# Shaping a minibinder against a Nif11 domain

A tyrosine on a loop is the one aromatic residue in a site lined largely with small side chains and edged with charges. The target is a Nif11 domain-containing protein from Chroococcales, and the binder is a 63-residue minibinder that meets it with two helices. All structures and outcomes here come from computation, and none has been measured in an experiment.

Target sequence: MDNTTQLTPEEIQHYRQQFKDYPEALDALDLIAETDGDLIKSAGLLAMETGVKIPTRAGEEDNILDKLAKKCRSIVCDDDFINDLMKDLLTVAVATLAAGGQIPISVATSVVIYLAKKGIKQWCQFNA

Starting binder: NMSEEERRKMRSIAERAEQRMEFLKPLLAAMDPDGDPAYQKLARIFRNLRDAWRYVNRILAAQ

Structure prediction before any mutation:
């Protein structure tokens, strides 16, 4: 079981508290809760709802969150973003990612949560 | 409540988003929205920037 793509109810509540004043981020968490904590399934639903284009490549095994993070790799693997995420400044990280213009706030929230759980330094090294 | 560090970063994000929107406005105004496939991509980027700018400013206003 890959727990970097699954949130427990306790984790969902934790992130709801961090994003409590950010309704677009809370939309992502509502979908995560509706899919029983499944970050992958909820991110797919968010992409459909918001019209985000997901790159498709034949034979690629990346999940949708890896594809979205790669789409924004220049922001995600920038030292300032990495430092913000490691300081648990999740609302700043979501705002930074959304202000790149490539994905909406709700999708950016799912990507930030995923990278926080995965380990952003490890993700950036593996996906270099 | 946001820390002062978070507020400074949010203000910087909003300023950068606004600058990028001001850069895109004349480009979008000069393009044919029905015939140029680049228009749809840039318009989507503009909308995402505007939404991020609105998001940050709502947060800053709410304190």

Each variant is made from the incumbent, the best design so far, and compared with it. Edits are always to the binder, and they carry forward only when a variant becomes the incumbent.

## Around the target's central helix

The first variant pairs M10H with I45M. On helix 1, M10 lies against target T91, V92 and A95; on helix 2, I45 rests on target G101. Computed binding goes up, making this the incumbent. H10 hydrogen-bonds to target T91, while M45 stays on G101. A polar partner may suit the threonine's hydroxyl, but either edit could be responsible.

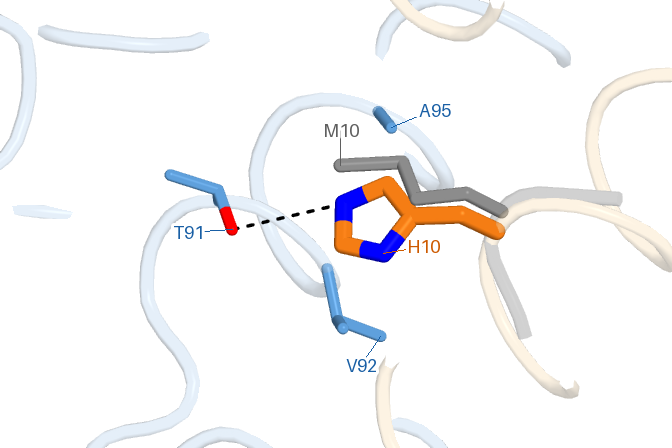
M10H beside target T91, V92 and A95, with the old side chain gray, the new one orange and target residues blue. The close-ups each come from a single predicted structure, whose polar contacts are dashed; a bond that most other predictions lack is treated as absent in the text.

H10F replaces that partner of target T91, and I59M alters a contact with the tyrosine, target Y22. Predicted affinity holds about level, so the incumbent stays. F10 covers target T91, V92 and A95, while M59 loses steady contact. Added packing may offset what is given up.

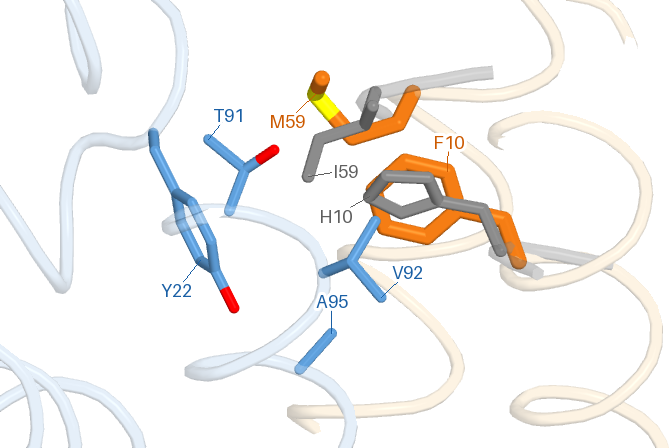
H10F and I59M with target Y22, T91, V92 and A95.

H10M restores methionine beside target T91, together with N48S and R58F. N48 hydrogen-bonds to the backbone of target G101, and R58 forms a salt bridge with target E24. The result is a large predicted loss. S48 still touches G101 but forms no hydrogen bond, F58 only grazes the target, and the bond to T91 disappears. Shedding these polar interactions together is the likely cost.

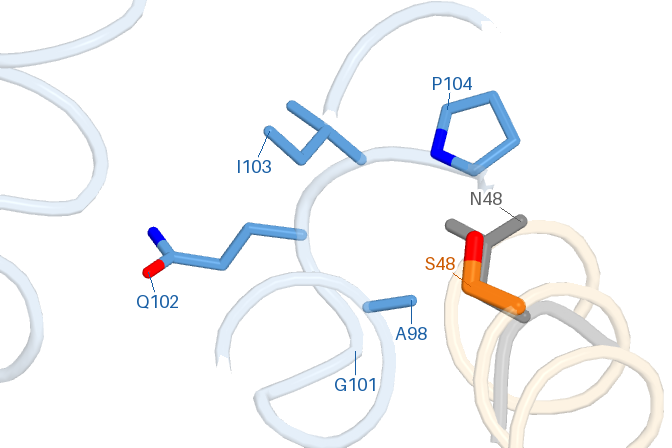
N48S near target G101, Q102, I103 and P104.

E6I, Y55V and I59L come together. E6 touches target L89, Y55 spans target Y22, V94, A95 and I105, and I59 leans on Y22. The variant ranks about the same and is set aside. I6 keeps its contact, and V55 still reaches target Y22 and I105, suggesting that position 55 can manage without a large ring.

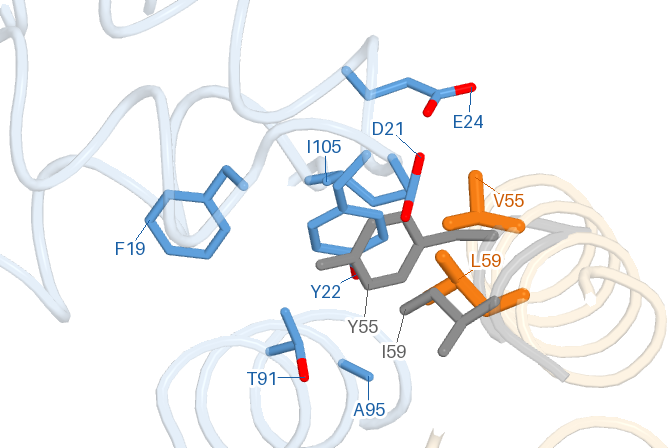
Y55V and I59L among target D21, Y22, E24 and I105.

## The glycine loop and the periphery

L49V shortens a side chain that sits against target A99 and G101. Predicted affinity increases, and V49 joins the incumbent. The valine only brushes the target, but binder N48 gains contact with target P104. A smaller neighbor may let the asparagine settle against this loop.

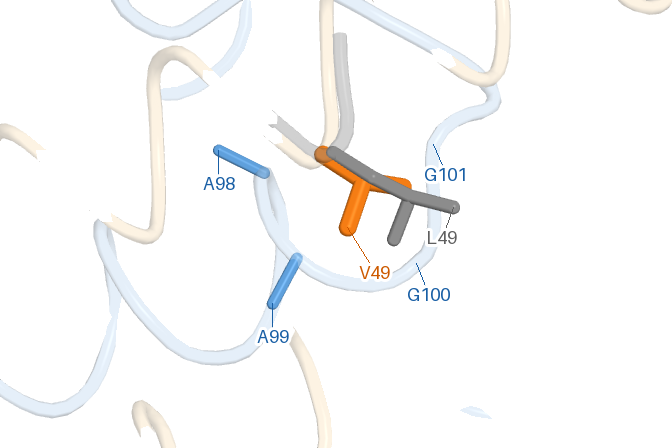
L49V facing target A98, A99, G100 and G101.

N1S and K41E change residues with no lasting hold on the target. The pair ranks higher and is carried forward. Neither new residue makes steady contact either, so the contacts leave this gain unexplained.

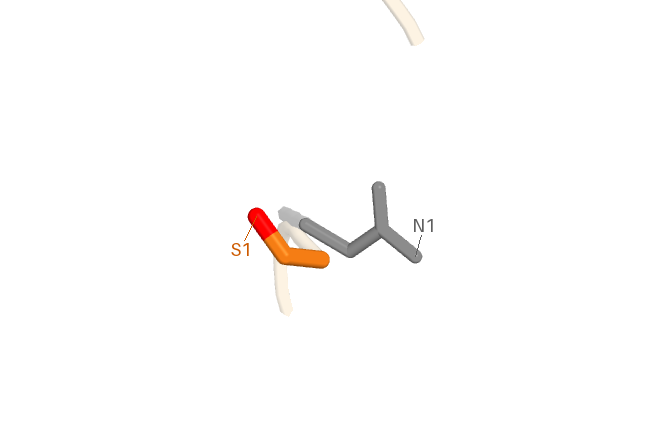
N1S, with no target residue near enough to be drawn.

## From the tyrosine to the alanine patch

Y55V returns, now with E6V and N57T. Y55 still spans target Y22, V94, A95 and I105, E6 meets target L89, and N57 has no stable partner. This combination is predicted to bind more tightly and becomes the incumbent. V55 keeps target Y22 and I105, V6 makes only faint contact, and T57 stays clear. Binder H10 switches its hydrogen bond from target T91 to Y22, while binder R58 loses its salt bridge. The binder may be reseating, though no single edit can take the credit.

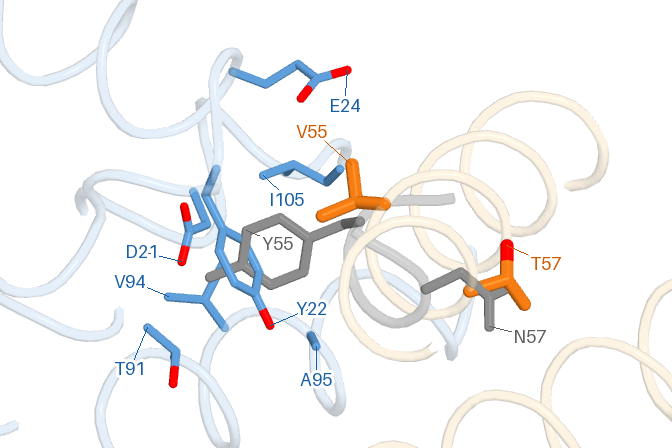
Y55V and N57T with target Y22, V94, A95 and I105.

E41M changes a residue that skims target K53, and A52Y one that nestles against target A98 and A99. Computed binding drops steeply. No reliable bound arrangement emerges, so the new contacts are unknown. Plausibly a tyrosine cannot fit where alanines meet, although E41M may contribute.

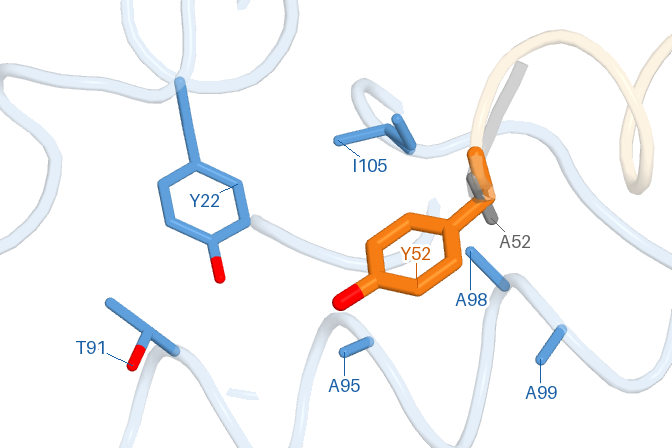
A52Y opposite target A95, A98 and A99.

I13Y, alone, puts an aromatic ring where isoleucine lies across target V92, A95 and T96. It ranks far lower, and the binder can no longer be placed with confidence. The closely apposed helices probably leave too little room for the ring.

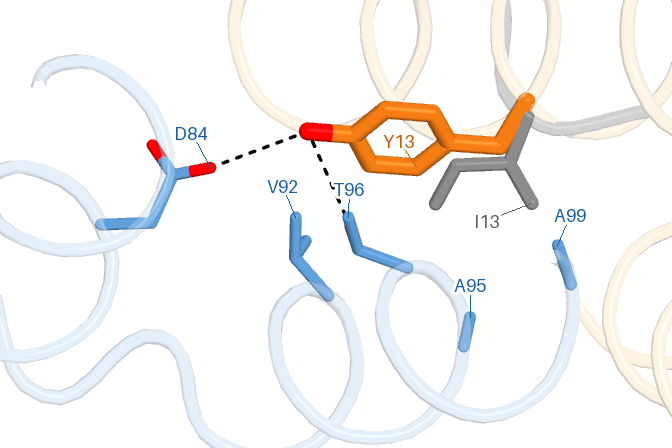
I13Y over target V92, A95 and T96.

V55S and V56Y alter neighbors: V55 contacts target Y22 and I105, while V56 just reaches target Y22 and A95. Predicted affinity decreases. S55 hydrogen-bonds to target E24, and Y56 to the backbone of A95, but binder N48 and A52 lose contact with target I103 and A99, respectively. The new bonds seem not to repay the disturbed packing.

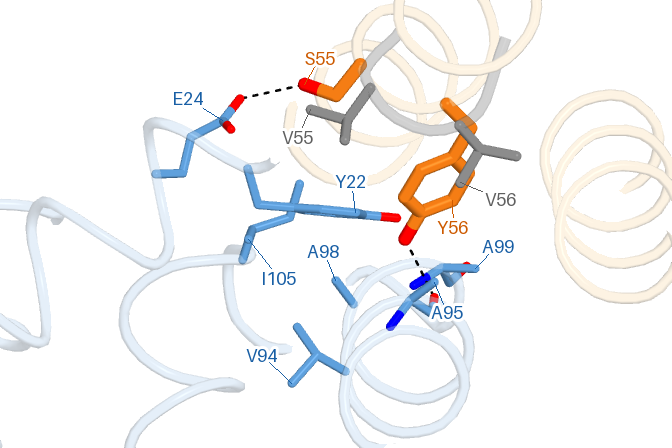
V55S and V56Y near target Y22, E24, A95 and I105.

I13N makes the contact with target V92, A95 and T96 polar, while V49F enlarges a residue lightly touching target A98 through G101. A large predicted loss follows. N13 hydrogen-bonds to T96 but lets go of V92 and A95; F49 presses onto the glycine loop, and binder M45 loses target G101. Lost hydrophobic contact, crowding or both may be to blame.

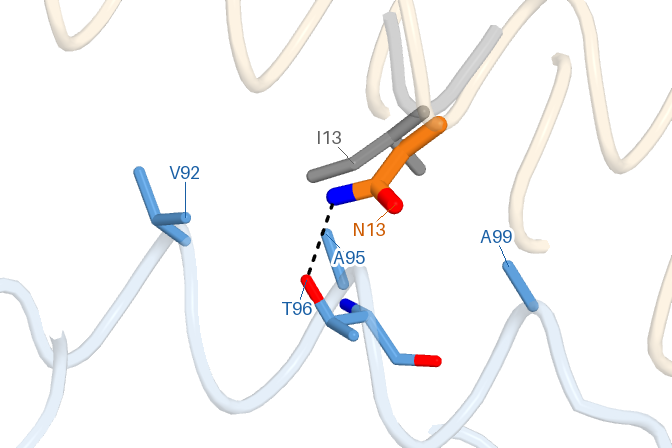
I13N beside target V92, A95 and T96.

## The polar rim and its neighbors

A38E changes a residue without a steady target partner, and R44L removes a hydrogen bond to the backbone of target G51. Computed binding is essentially unchanged, and the incumbent stands. L44 makes only glancing contact, but binder R47 now bonds to the backbone of target T50, perhaps compensating.

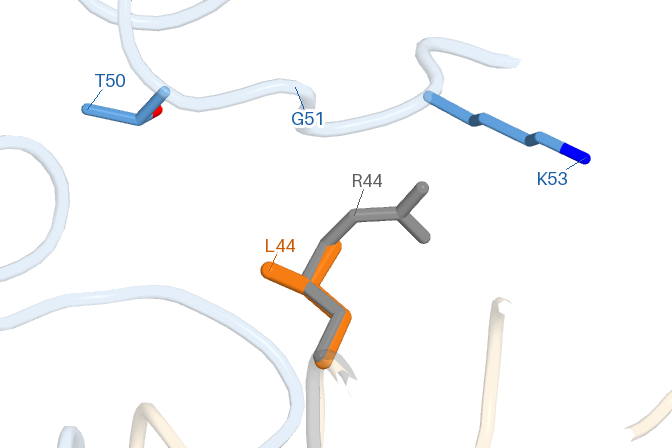
R44L near target T50, G51 and K53.

K9F and R20A remove positive charges from helix 1. K9 forms a salt bridge with target D84 and lies along L89 and V92; R20 hydrogen-bonds to the backbone of target A99. The variant is predicted to bind far more weakly, with no dependable model of the complex. Neither replacement side chain can make those polar interactions, which may leave the helix poorly anchored.

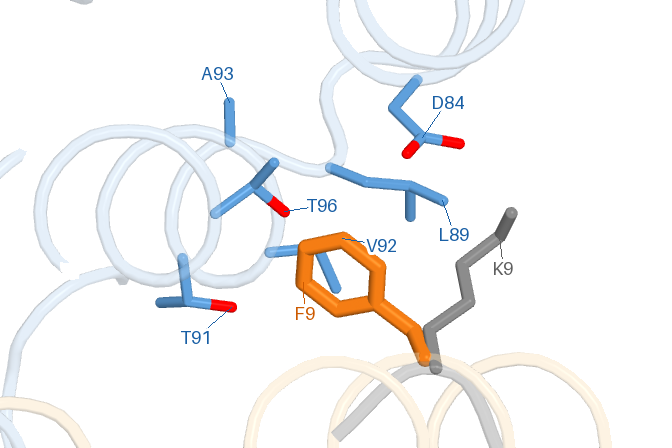
K9F, laid onto the earlier design's pose, with target D84, L89 and V92.

R20N, V49A and V56A all shrink side chains. R20 bonds to target A99 and also covers G100, V49 skims the glycine loop, and V56 skims target Y22 and A95. Computed binding goes down. N20 keeps the backbone hydrogen bond without the arginine's packing, A49 remains marginal, and A56 loses contact. Thinner packing overall is a reasonable explanation.

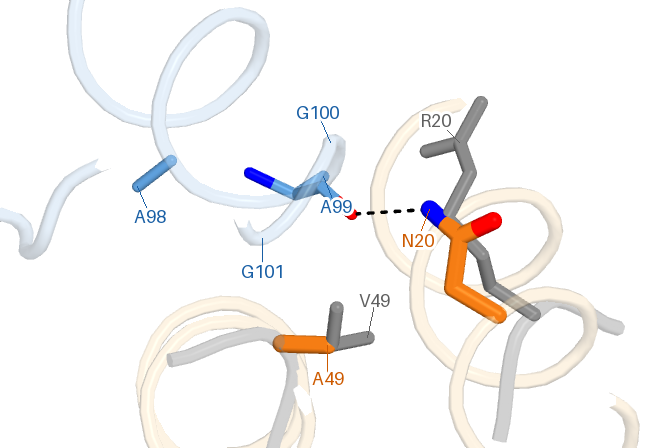
R20N and V49A around target A98, A99, G100 and G101.

R16L, M45S and D51W are combined. M45 rests on target G101, whereas R16 and binder D51 only graze target T96 and I105, respectively. Predicted affinity falls sharply, even though S45 hydrogen-bonds to the G101 backbone and W51 to target E24. L16 finds no steady partner. Losing the methionine's nonpolar cover may matter, but the contacts offer no clear cause.

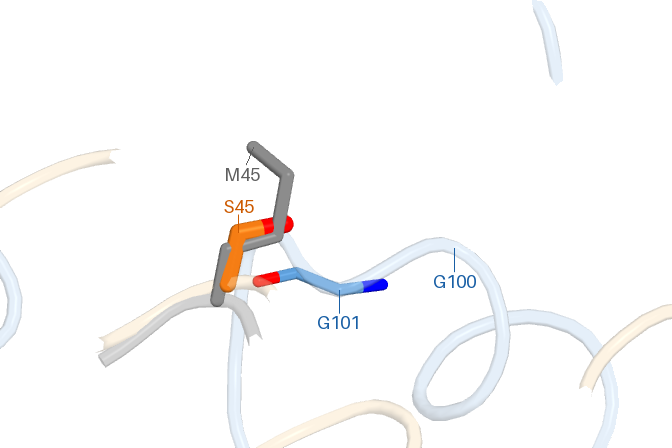
M45S next to target G100 and G101.

D51Q, on its own, lengthens and neutralizes the binder residue that grazes target I105. The ranking hardly moves, and the edit is not kept. Q51 contacts target E24 and hydrogen-bonds to the backbone of I105. Such a bond may do little more than replace one to water.

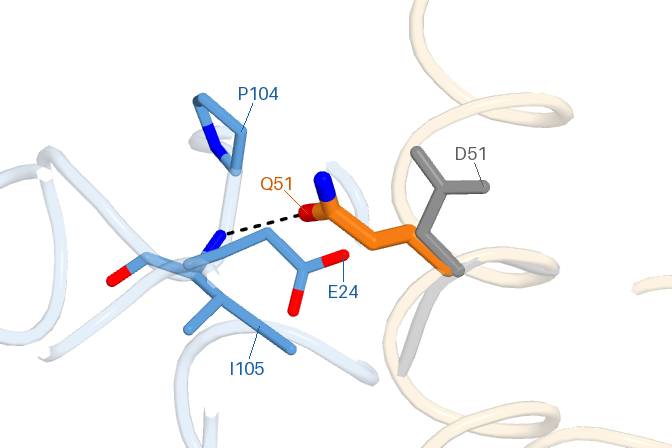
D51Q with target E24, P104 and I105.

I13W arrives with R16Q and I59V. I13 lies on target V92, A95 and T96, R16 brushes T96, and I59 meets target D21 and Y22. The predicted loss is large, and the binder's placement becomes uncertain. As with I13Y, excess bulk at position 13 is a likely cause, though it is not isolated here.

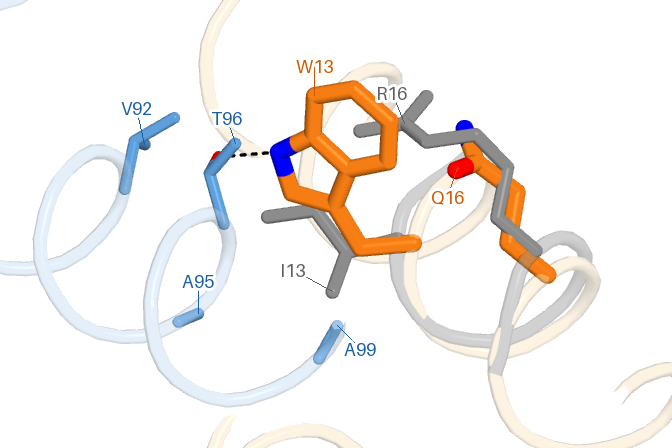
I13W and R16Q facing target V92, A95, T96 and A99.

## The whole interface

The best design carries N1S, E6V, M10H, K41E, I45M, L49V, Y55V and N57T. It ranks far higher than the start, and its interface is predicted with confidence.

Final binder: SMSEEVRRKHRSIAERAEQRMEFLKPLLAAMDPDGDPAYQELARMFRNVRDAWRVVTRILAAQ

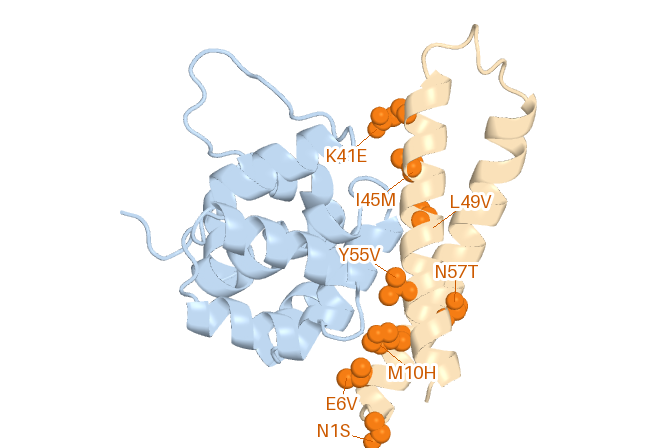
The final complex, with the target pale blue, the binder pale orange and side chains that differ from the start as orange spheres.

The predictions favor compact nonpolar side chains against the target's central helix: isoleucine at binder position 13, over target V92, A95 and T96, and alanine at 52, against target A98 and A99. Beside the glycine loop they prefer valine to leucine at 49, the only gain traced to a single edit. Binder M45 covers target G101, while binder V55 and I59 surround target Y22, with binder H10 offering it a hydrogen bond.

Around this core, the favored design pairs binder E5 and K9 with target K87 and D84, and uses binder R20 and N48 as donors to the target backbone at A99 and G101. Support for K9, R20 and N48 comes from combined edits, and E5 is untested.

The predictions argue against aromatic bulk at position 13 and, less directly, at 49, 52 and 56. They also discourage trading nonpolar packing at 13, 45 or 55 for a small polar side chain: each variant that does so gains a hydrogen bond and still ranks lower.